Mutating a minibinder against a DUF222 domain-containing protein

The target was a DUF222 domain-containing protein from Micrococcales, with this sequence: MAQDVAACAAVSDVQSIVENADIALAEGRMAVQEQQGWYEVATHVLHRIPSSGDSAVGQAVADLQEAVPAVELWTRTEPAVIRSDAWSVALDALAGPCLAVDSELTTSMFTGG

The starting binder had this sequence: SKYILELLDSNGKPLLKITKSTAEKLGLSIEEVKETLRVFIKKIREKGEEKEKEFVQMAQEYFGLPKS

Here is the predicted structure of the unmutated complex.
Amino acid sequence: MAQDVAACAAVSDVQSIVENADIALAEGRMAVQEQQGWYEVATHVLHRIPSSGDSAVGQAVADLQEAVPAVELWTRTEPAVIRSDAWSVALDALAGPCLAVDSELTTSMFTGG
Amino acid sequence: SKYILELLDSNGKPLLKITKSTAEKLGLSIEEVKETLRVFIKKIREKGEEKEKEFVQMAQEYFGLPKS
Repeated sequence: MAQDVAACAAVSDVQSIVENADIALAEGRMAVQEQQGWYEVATHVLHRIPSSGDSAVGQAVADLQEAVPAVELWTRTEPAVIRSDAWSVALDALAGPCLAVDSELTTSMFTGG
Repeated sequence: SKYILELLDSNGKPLLKITKSTAEKLGLSIEEVKETLRVFIKKIREKGEEKEKEFVQMAQEYFGLPKS
């Protein structure tokens, strides 16, 4: 299903944004405010992923979106809920559905990033 | 659950792939694998492209992957 495959790819992109922001912060290449800005971008992208329909992917994406409430992009001081327990549970639950549509969740870590 | 972690160069070229099965064989959590990959990323960034193949090979040996 093309929508489900694209949704899984988009979630993979969200995970990659978060991970590389974390890496850059840990290595001292990024300030906390910048890293939180990337979390806000990742949250925004997540909420634009289509989650309608009756598919297992669609329902799992909707669950993931619910676990990470939309935040105002201008408020870098609000806590991002990415990497919460709810986020982790919802993300883990999406892995099987994405594998079933041959769009396995992937986190990409860049050597240059 | 099922997952893939991949290491990419600055151009997006795949260098290494770690699956859940690989981590499970080693008794490693996904976070432990990520932390180890972060070490290799740091070494590659510090030593440059000339050492990239060497560090990728070291990571393959660490994770018990076939050498390419």

All structures and binding effects described here were predicted by computation, and none was measured.

With L8I+I30R in the starting binder, binding was predicted to improve. On the binder's first strand, I8 did what leucine had done, lying against target S108 and F110 and hydrogen bonding through the backbone to M109 and T111. In the binder's second helix, I30 had made no lasting contact, whereas R30 hydrogen bonded to target Q15. Around target T111, binder E52 gained a hydrogen bond while L7 and R45 lost their packing. The new polar contacts may have helped, as may isoleucine's preference for strands, but the two mutations were not tested separately. This variant became the working design.

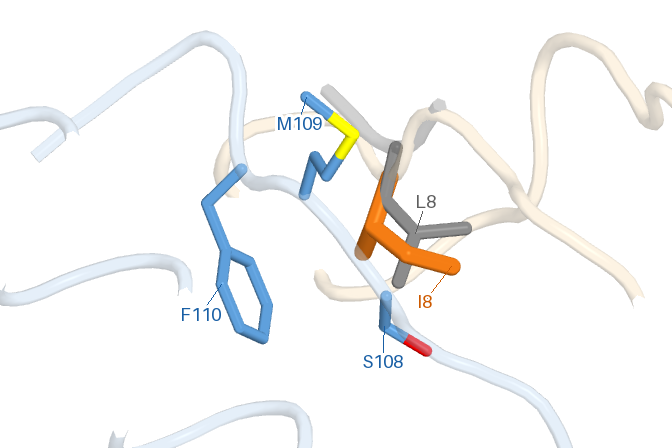
L8I beside target S108, M109 and F110, with the old side chain gray, the new one orange and target residues blue. Throughout, dashed lines are the polar contacts of just the one model drawn; some don't hold up in repeat predictions, and the text doesn't count them.

The I4Y+E6Q variant showed greatly reduced predicted binding and was set aside. Both positions lay on the binder strand that paired with the target's strand. Q6 kept the contacts of E6, including a hydrogen bond to target S108. I4 had rested against target E104 and T106, with backbone hydrogen bonds to L105 and T107, but Y4 lost E104 and L105. The bulky ring may have loosened this end of the pairing, although removing the charge at position 6 could also have mattered.

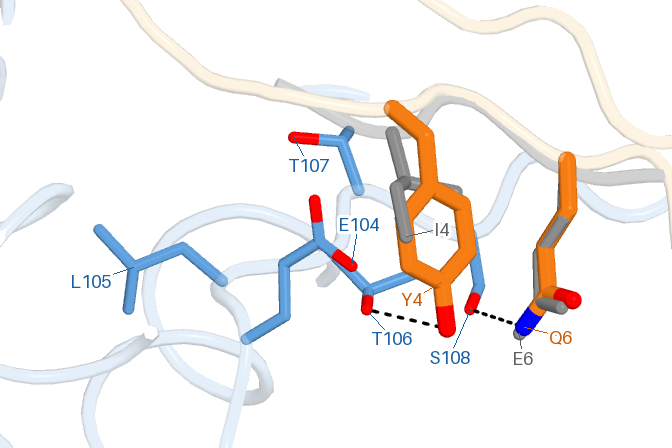
I4Y and E6Q with target E104 through S108.

I4V+I8Q+E52K in the binder weakened predicted binding, and the working design stayed as it was. The smaller V4 still touched target E104 and T106 but lost the backbone bond to L105. Q8 kept the contacts of I8 and gained a hydrogen bond to target S108, while binder E6 lost its hold on that residue. In the third helix, K52 gave up the glutamate's bond to target T111. A new hydrogen bond, then, need not be a net gain.

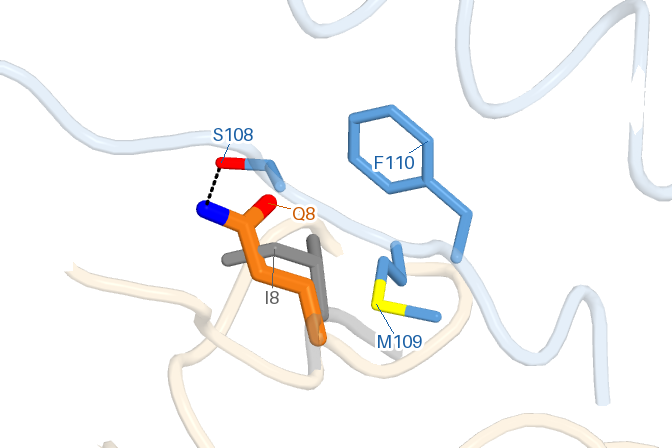
I8Q with target S108, M109 and F110.

The binder bearing E6I+K42R fell far below the working design in predicted binding and was discarded. E6 had lain against target T106 and S108 and hydrogen bonded to the serine, which an isoleucine side chain cannot do. K42, in the second helix, had only grazed target E27. Position 6 therefore seemed the likelier cause, but the variant could not be placed reliably on the target, so its contacts were unknown.

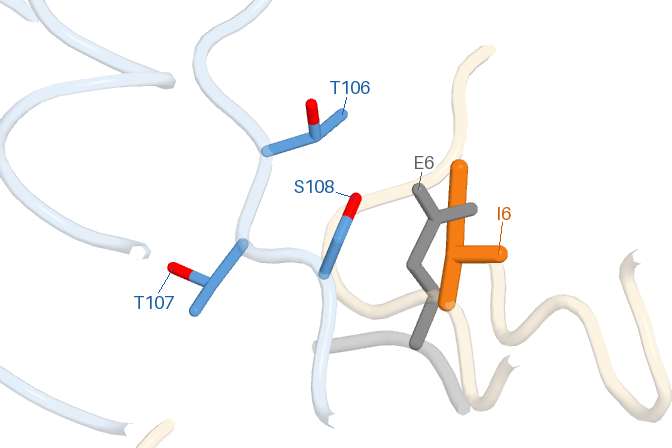
E6I with target T106, T107 and S108.

When E6A+K34R+K42H was introduced, binding was expected to be poorer, and the mutations were not kept. Binder A6 preserved the backbone bonds to target T107 and M109 but was too short to reach T106 or S108. In the second helix, R34 retained the lysine's salt bridge to target E19 without its packing, and H42 remained marginal to E27. Binder R45 gained a salt bridge to target E27, which apparently did not make up for these losses.

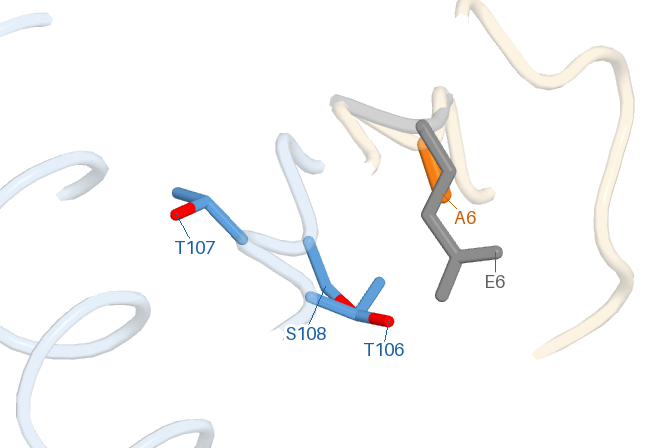
E6A with target T106, T107 and S108.

The S1L+R45Y variant showed a large drop in predicted binding and was rejected. At the binder's amino terminus, S1 had hydrogen bonded to target D92, and leucine has no hydroxyl to offer. R45, in the second helix, had lain against target R29 despite their like charges, in a region that also held the acidic E27. Tyrosine removed that repulsion but also any chance of a salt bridge. With no dependable model of the complex, the effects could not be separated.

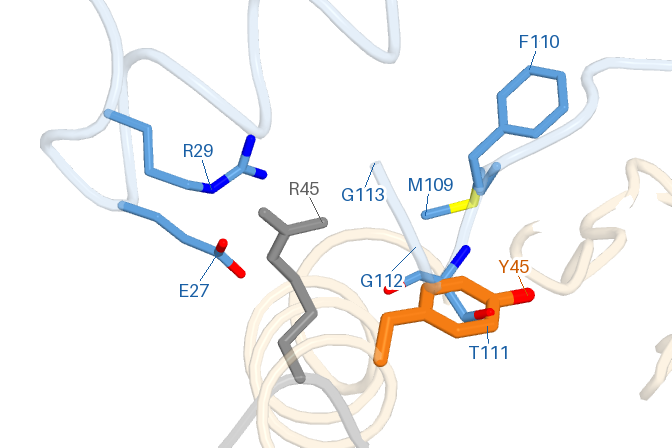
R45Y, overlaid on the earlier design's pose, with target E27, R29 and M109 through G113.

L5N+I41L in the binder sharply weakened predicted binding and was not retained. Strand residue L5 had rested against target T107, and helix residue I41 against M109 and T111. Asparagine put a polar group in place of a hydrophobic one, while leucine moved the side chain's branch point. Either could have disturbed the fit, though the variant's placement was too uncertain to show how.

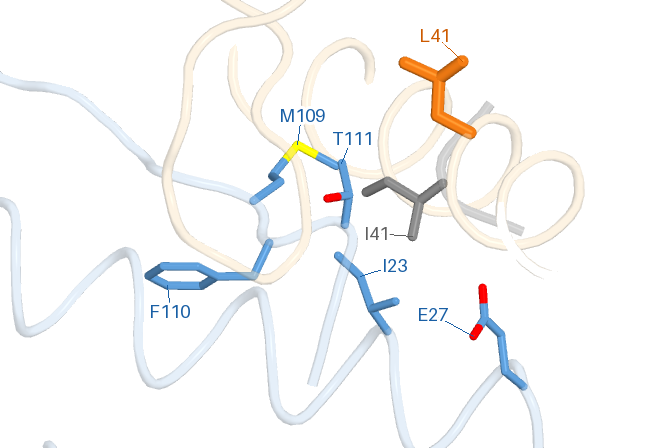
I41L, overlaid on the earlier design's pose, with target I23, E27, M109, F110 and T111.

The binder bearing L7A+R38E was predicted to bind far less well than the working design, which again stood. Strand residue L7 had only brushed target M109 and T111, but helix residue R38 had formed a salt bridge with E19 and leaned on I23. No trustworthy complex emerged. A glutamate facing target E19 would be expected to turn attraction into repulsion, and the small alanine may also have left a gap within the binder.

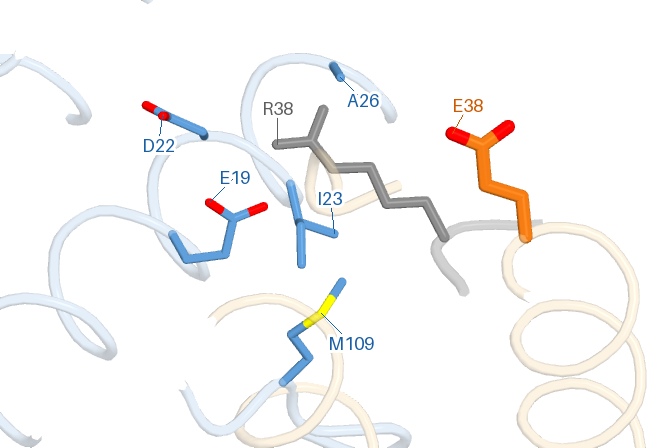
R38E, overlaid on the earlier design's pose, with target E19, D22, I23, A26 and M109.

With I4Y+K34E, binding was expected to be much poorer, and the variant was dropped. Binder Y4 touched target E104 and T106 but again lacked the backbone bond to L105. K34 had formed a salt bridge with target E19, whereas E34 placed a negative charge beside it. The lysine had also been near target R83, a like charge, but this result suggested that pairing with E19 mattered more than avoiding R83.

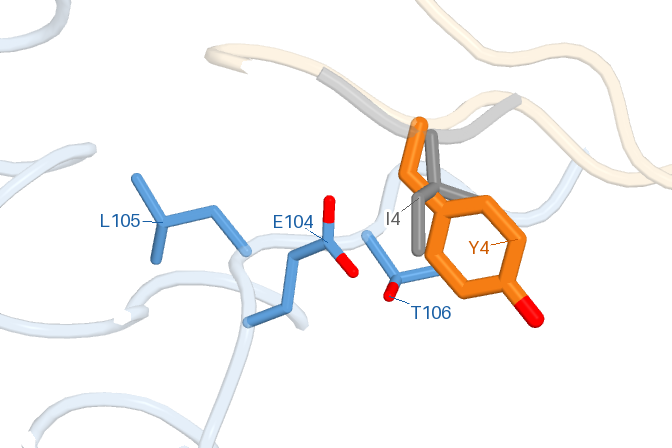
I4Y with target E104, L105 and T106.

The L7Y+K34M variant showed much weaker predicted binding and was not carried forward. Methionine at binder position 34 offered a long side chain like lysine's, but no charge to pair with target E19. Tyrosine put a large ring on the strand where L7 had only skimmed target M109 and T111. Crowding and a lost salt bridge were both plausible, but the binder's position could not be predicted with confidence.

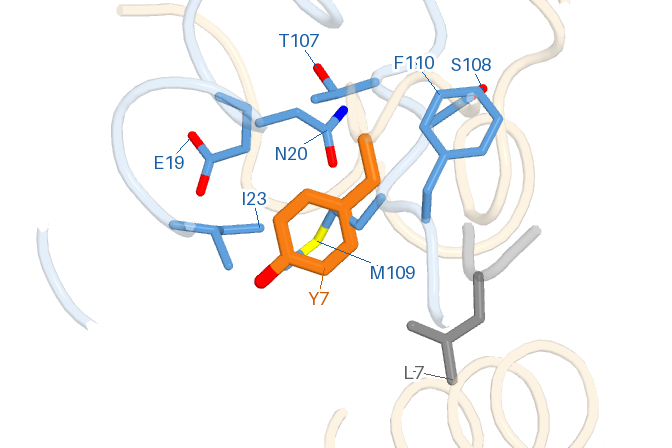
L7Y, overlaid on the earlier design's pose, with target E19, N20, I23 and T107 through F110.

I8M+R45Q in the binder greatly weakened predicted binding and left the working design unchanged. Methionine kept position 8 hydrophobic, but lacked the branching of I8, which had sat against target S108 and F110. Glutamine shortened and neutralized the side chain that had lain along target R29. There was no reliable structure to interpret, although relieving the like-charge pairing evidently did not suffice.

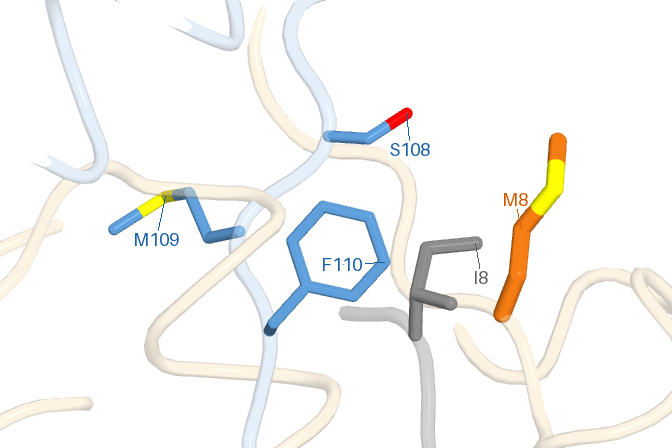
I8M, overlaid on the earlier design's pose, with target S108, M109 and F110.

The binder bearing K2E+I4Y underperformed the working design in predicted binding and was set aside. K2, in the opening loop, had lightly touched target A95, L99 and E104, while E2 brushed only A95. Y4 once more lacked the backbone bond to target L105, and binder R45 gained contacts with target E27 and T111. This decline was smaller than in the other I4Y variants, suggesting that their accompanying mutations had added to the damage.

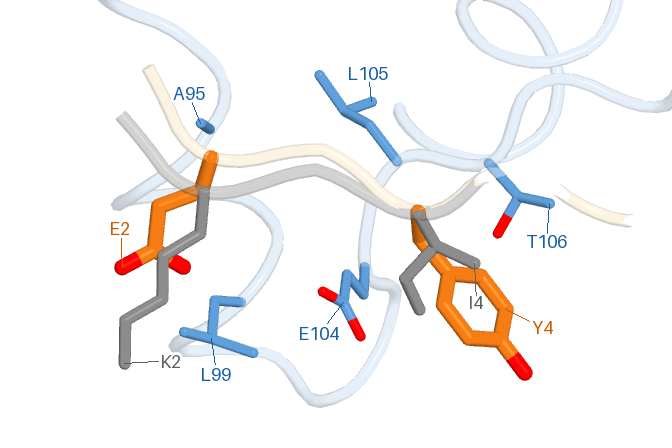
K2E and I4Y with target A95, L99, E104, L105 and T106.

When I8E+R45I was made, binding was predicted to be far poorer, and neither mutation was kept. Glutamate put a charge where binder I8 had met the ring of target F110. Isoleucine replaced the long R45 beside target R29 with a short, nonpolar group. Like the other variants lacking R45, this one gave no credible complex, though each carried a second mutation that might have been responsible.

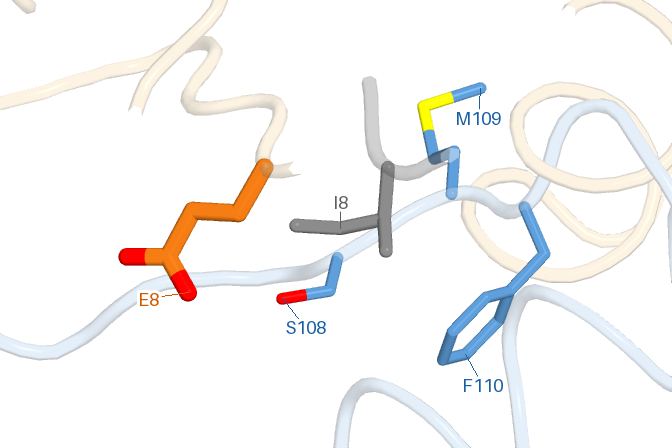
I8E, overlaid on the earlier design's pose, with target S108, M109 and F110.

The K20A+T36I variant showed improved predicted binding and became the working design. Position 20 lay in the binder's first helix and position 36 in its second, and neither had a persistent target contact before or after. Binder R45 regained its packing against target T111, while E52 lost its hydrogen bond there. These contacts did not clearly explain the gain. Alanine and isoleucine both suit helices at least as well as the residues they replaced, so a steadier fold was one possibility.

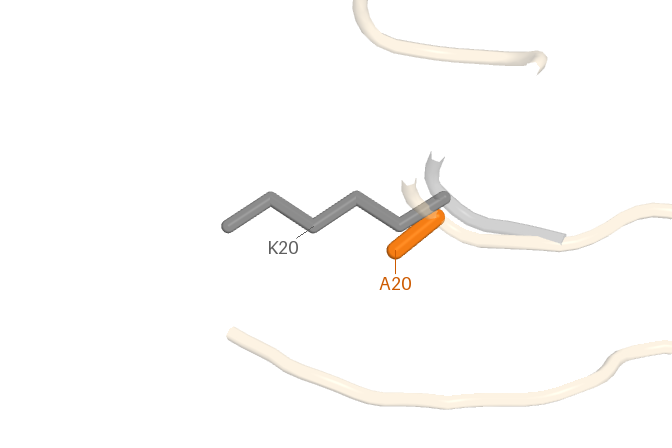
K20A, with no target residue close enough to be drawn.

F40Y+F55V+M58E in the binder strengthened predicted binding, and all three mutations joined the working design. They added a hydroxyl in the second helix, and a smaller side chain and a charge in the third. None of these positions engaged the target steadily in either form, so contacts could not account for the result. Any benefit presumably came through the binder's own structure.

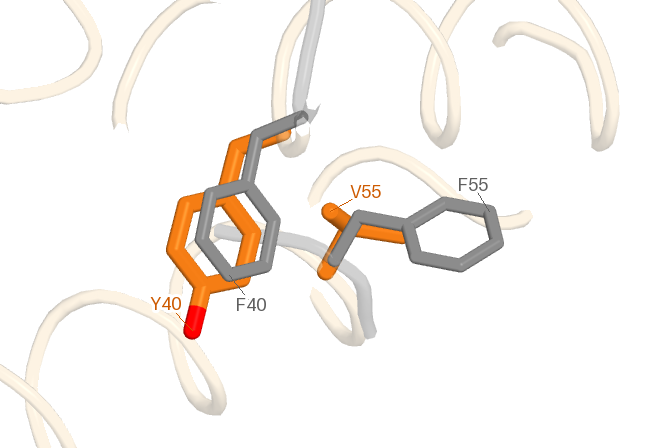
F40Y and F55V, with no target residue near enough to be shown.

The binder bearing L5N+R30L trailed the working design by a wide margin in predicted binding and was rejected. N5 lost the leucine's contact with target T107, and L30 lost the arginine's by then faint contacts with Q15 and D92. The binder shifted, and its K2, K34 and I41 no longer lay against target L99, E19 and M109, respectively. Both L5N variants had now fared badly, consistent with a need for a hydrophobic residue there.

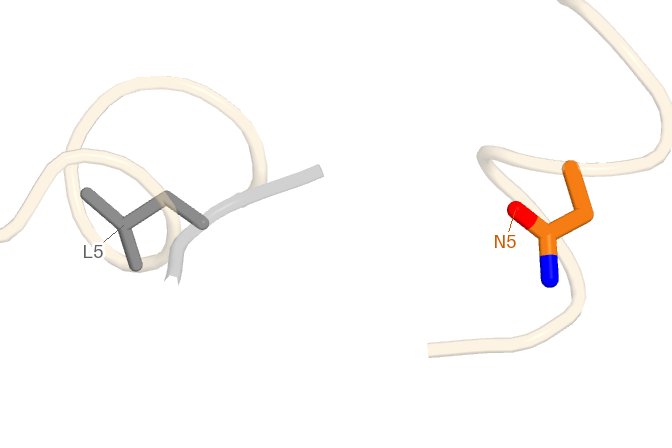
L5N, with the old binder overlaid on the new pose and no target residue close enough to be drawn.

With L7M+K34P, binding was expected to be much weaker, and the working design was retained. Methionine was a mild change for binder L7, at the fringe of target M109 and T111. Proline, however, could not replace the salt bridge from binder K34 to target E19, and it tends to break helices. That made it the stronger suspect, although the modelled arrangement was too doubtful to confirm this.

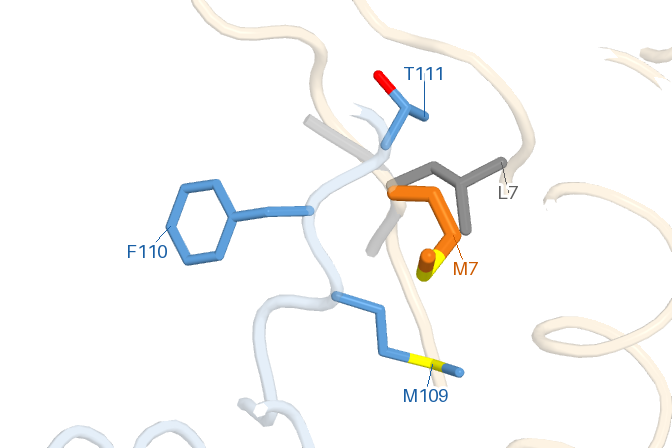
L7M, overlaid on the earlier design's pose, with target M109, F110 and T111.

The S1K+K42N variant showed far lower predicted binding and was discarded. Binder K1 lost the serine's hydrogen bond to target D92 and formed no lasting salt bridge in its place. N42 gained a hydrogen bond to target E27, which K42 had only grazed, but binder R45 lost its packing against target T111. Those losses may have outweighed the new bond.

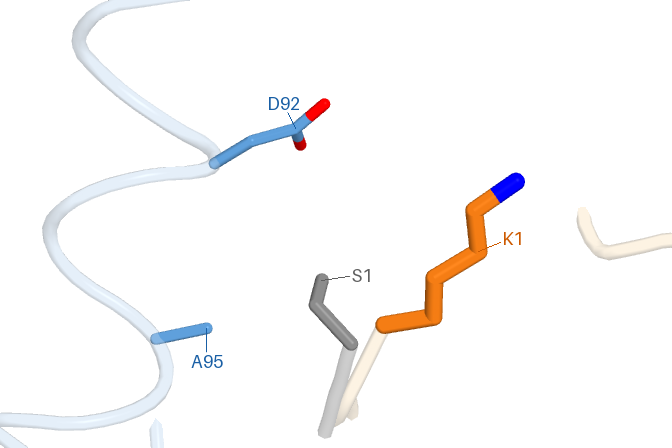
S1K with target D92 and A95.

S1G+D9N+R38Q in the binder severely weakened predicted binding and was not adopted. G1 lost the hydrogen bond to target D92, and loop residue N9 lost the aspartate's slight contact with T111. Q38 kept neither the salt bridge to target E19 nor the contact with I23. The binder also moved, separating its E6 from target S108 and its R45 from target R29. Losing the charge at position 38 was a plausible cause, though it was not isolated.

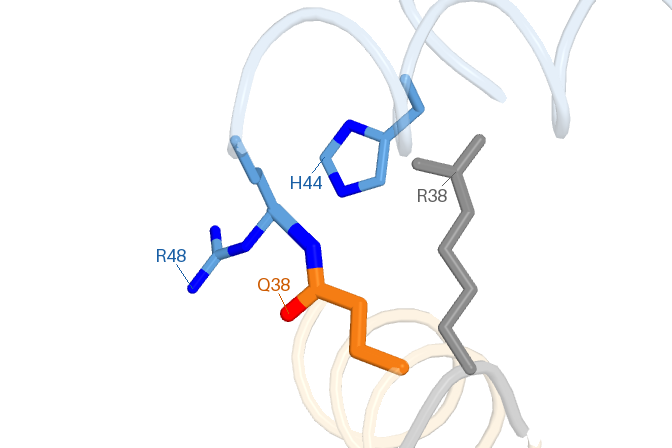
R38Q with target H44 and R48, the old binder overlaid on the new pose.

The best design overall carried L8I+K20A+I30R+T36I+F40Y+F55V+M58E. Its interface was modelled with confidence, and it was predicted to bind far better than the starting binder. Its sequence was: SKYILELIDSNGKPLLKITASTAEKLGLSREEVKEILRVYIKKIREKGEEKEKEVVQEAQEYFGLPKS

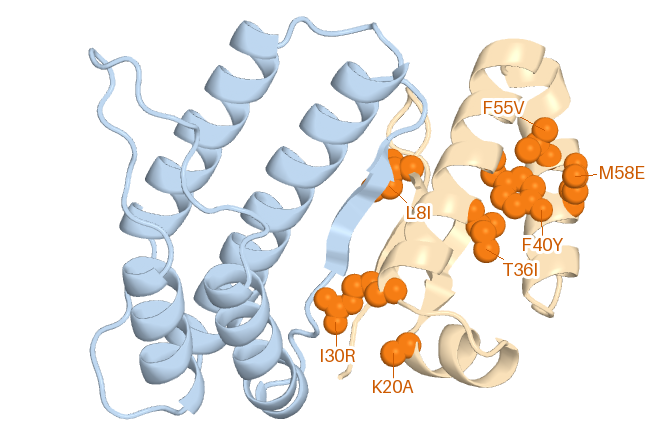
The final complex, with the target pale blue, the binder pale orange and the side chains that differ from the start as orange spheres.

Because mutations always came in groups, the preferences of single positions remained inferences. The predictions favored a binder strand paired with target L105 through T111. Along it, they favored isoleucine at binder position 4 against target E104 and T106, leucine at 5 against T107, glutamate at 6 bonding to S108, and a branched hydrophobic residue at 8 against F110. A serine at binder position 1 reached target D92, and K2 lay against L99.

On the binder's second helix, the predictions favored positive charges at 34 and 38 facing target E19, with hydrophobic L37, I41 and I44 covering target M109 and T111. They also favored arginine at binder position 45, which in the final model bridged to target E27 and bonded to the T111 backbone despite the nearby R29. They disfavored variants with tyrosine at 4, asparagine at 5, a nonpolar residue at 6, replacements at 1, 7 or 45, or neutral or acidic residues facing target E19. The predicted gains came from keeping the main contacts intact while making a conservative strand substitution and changing helix positions at the edge of the interface or away from it.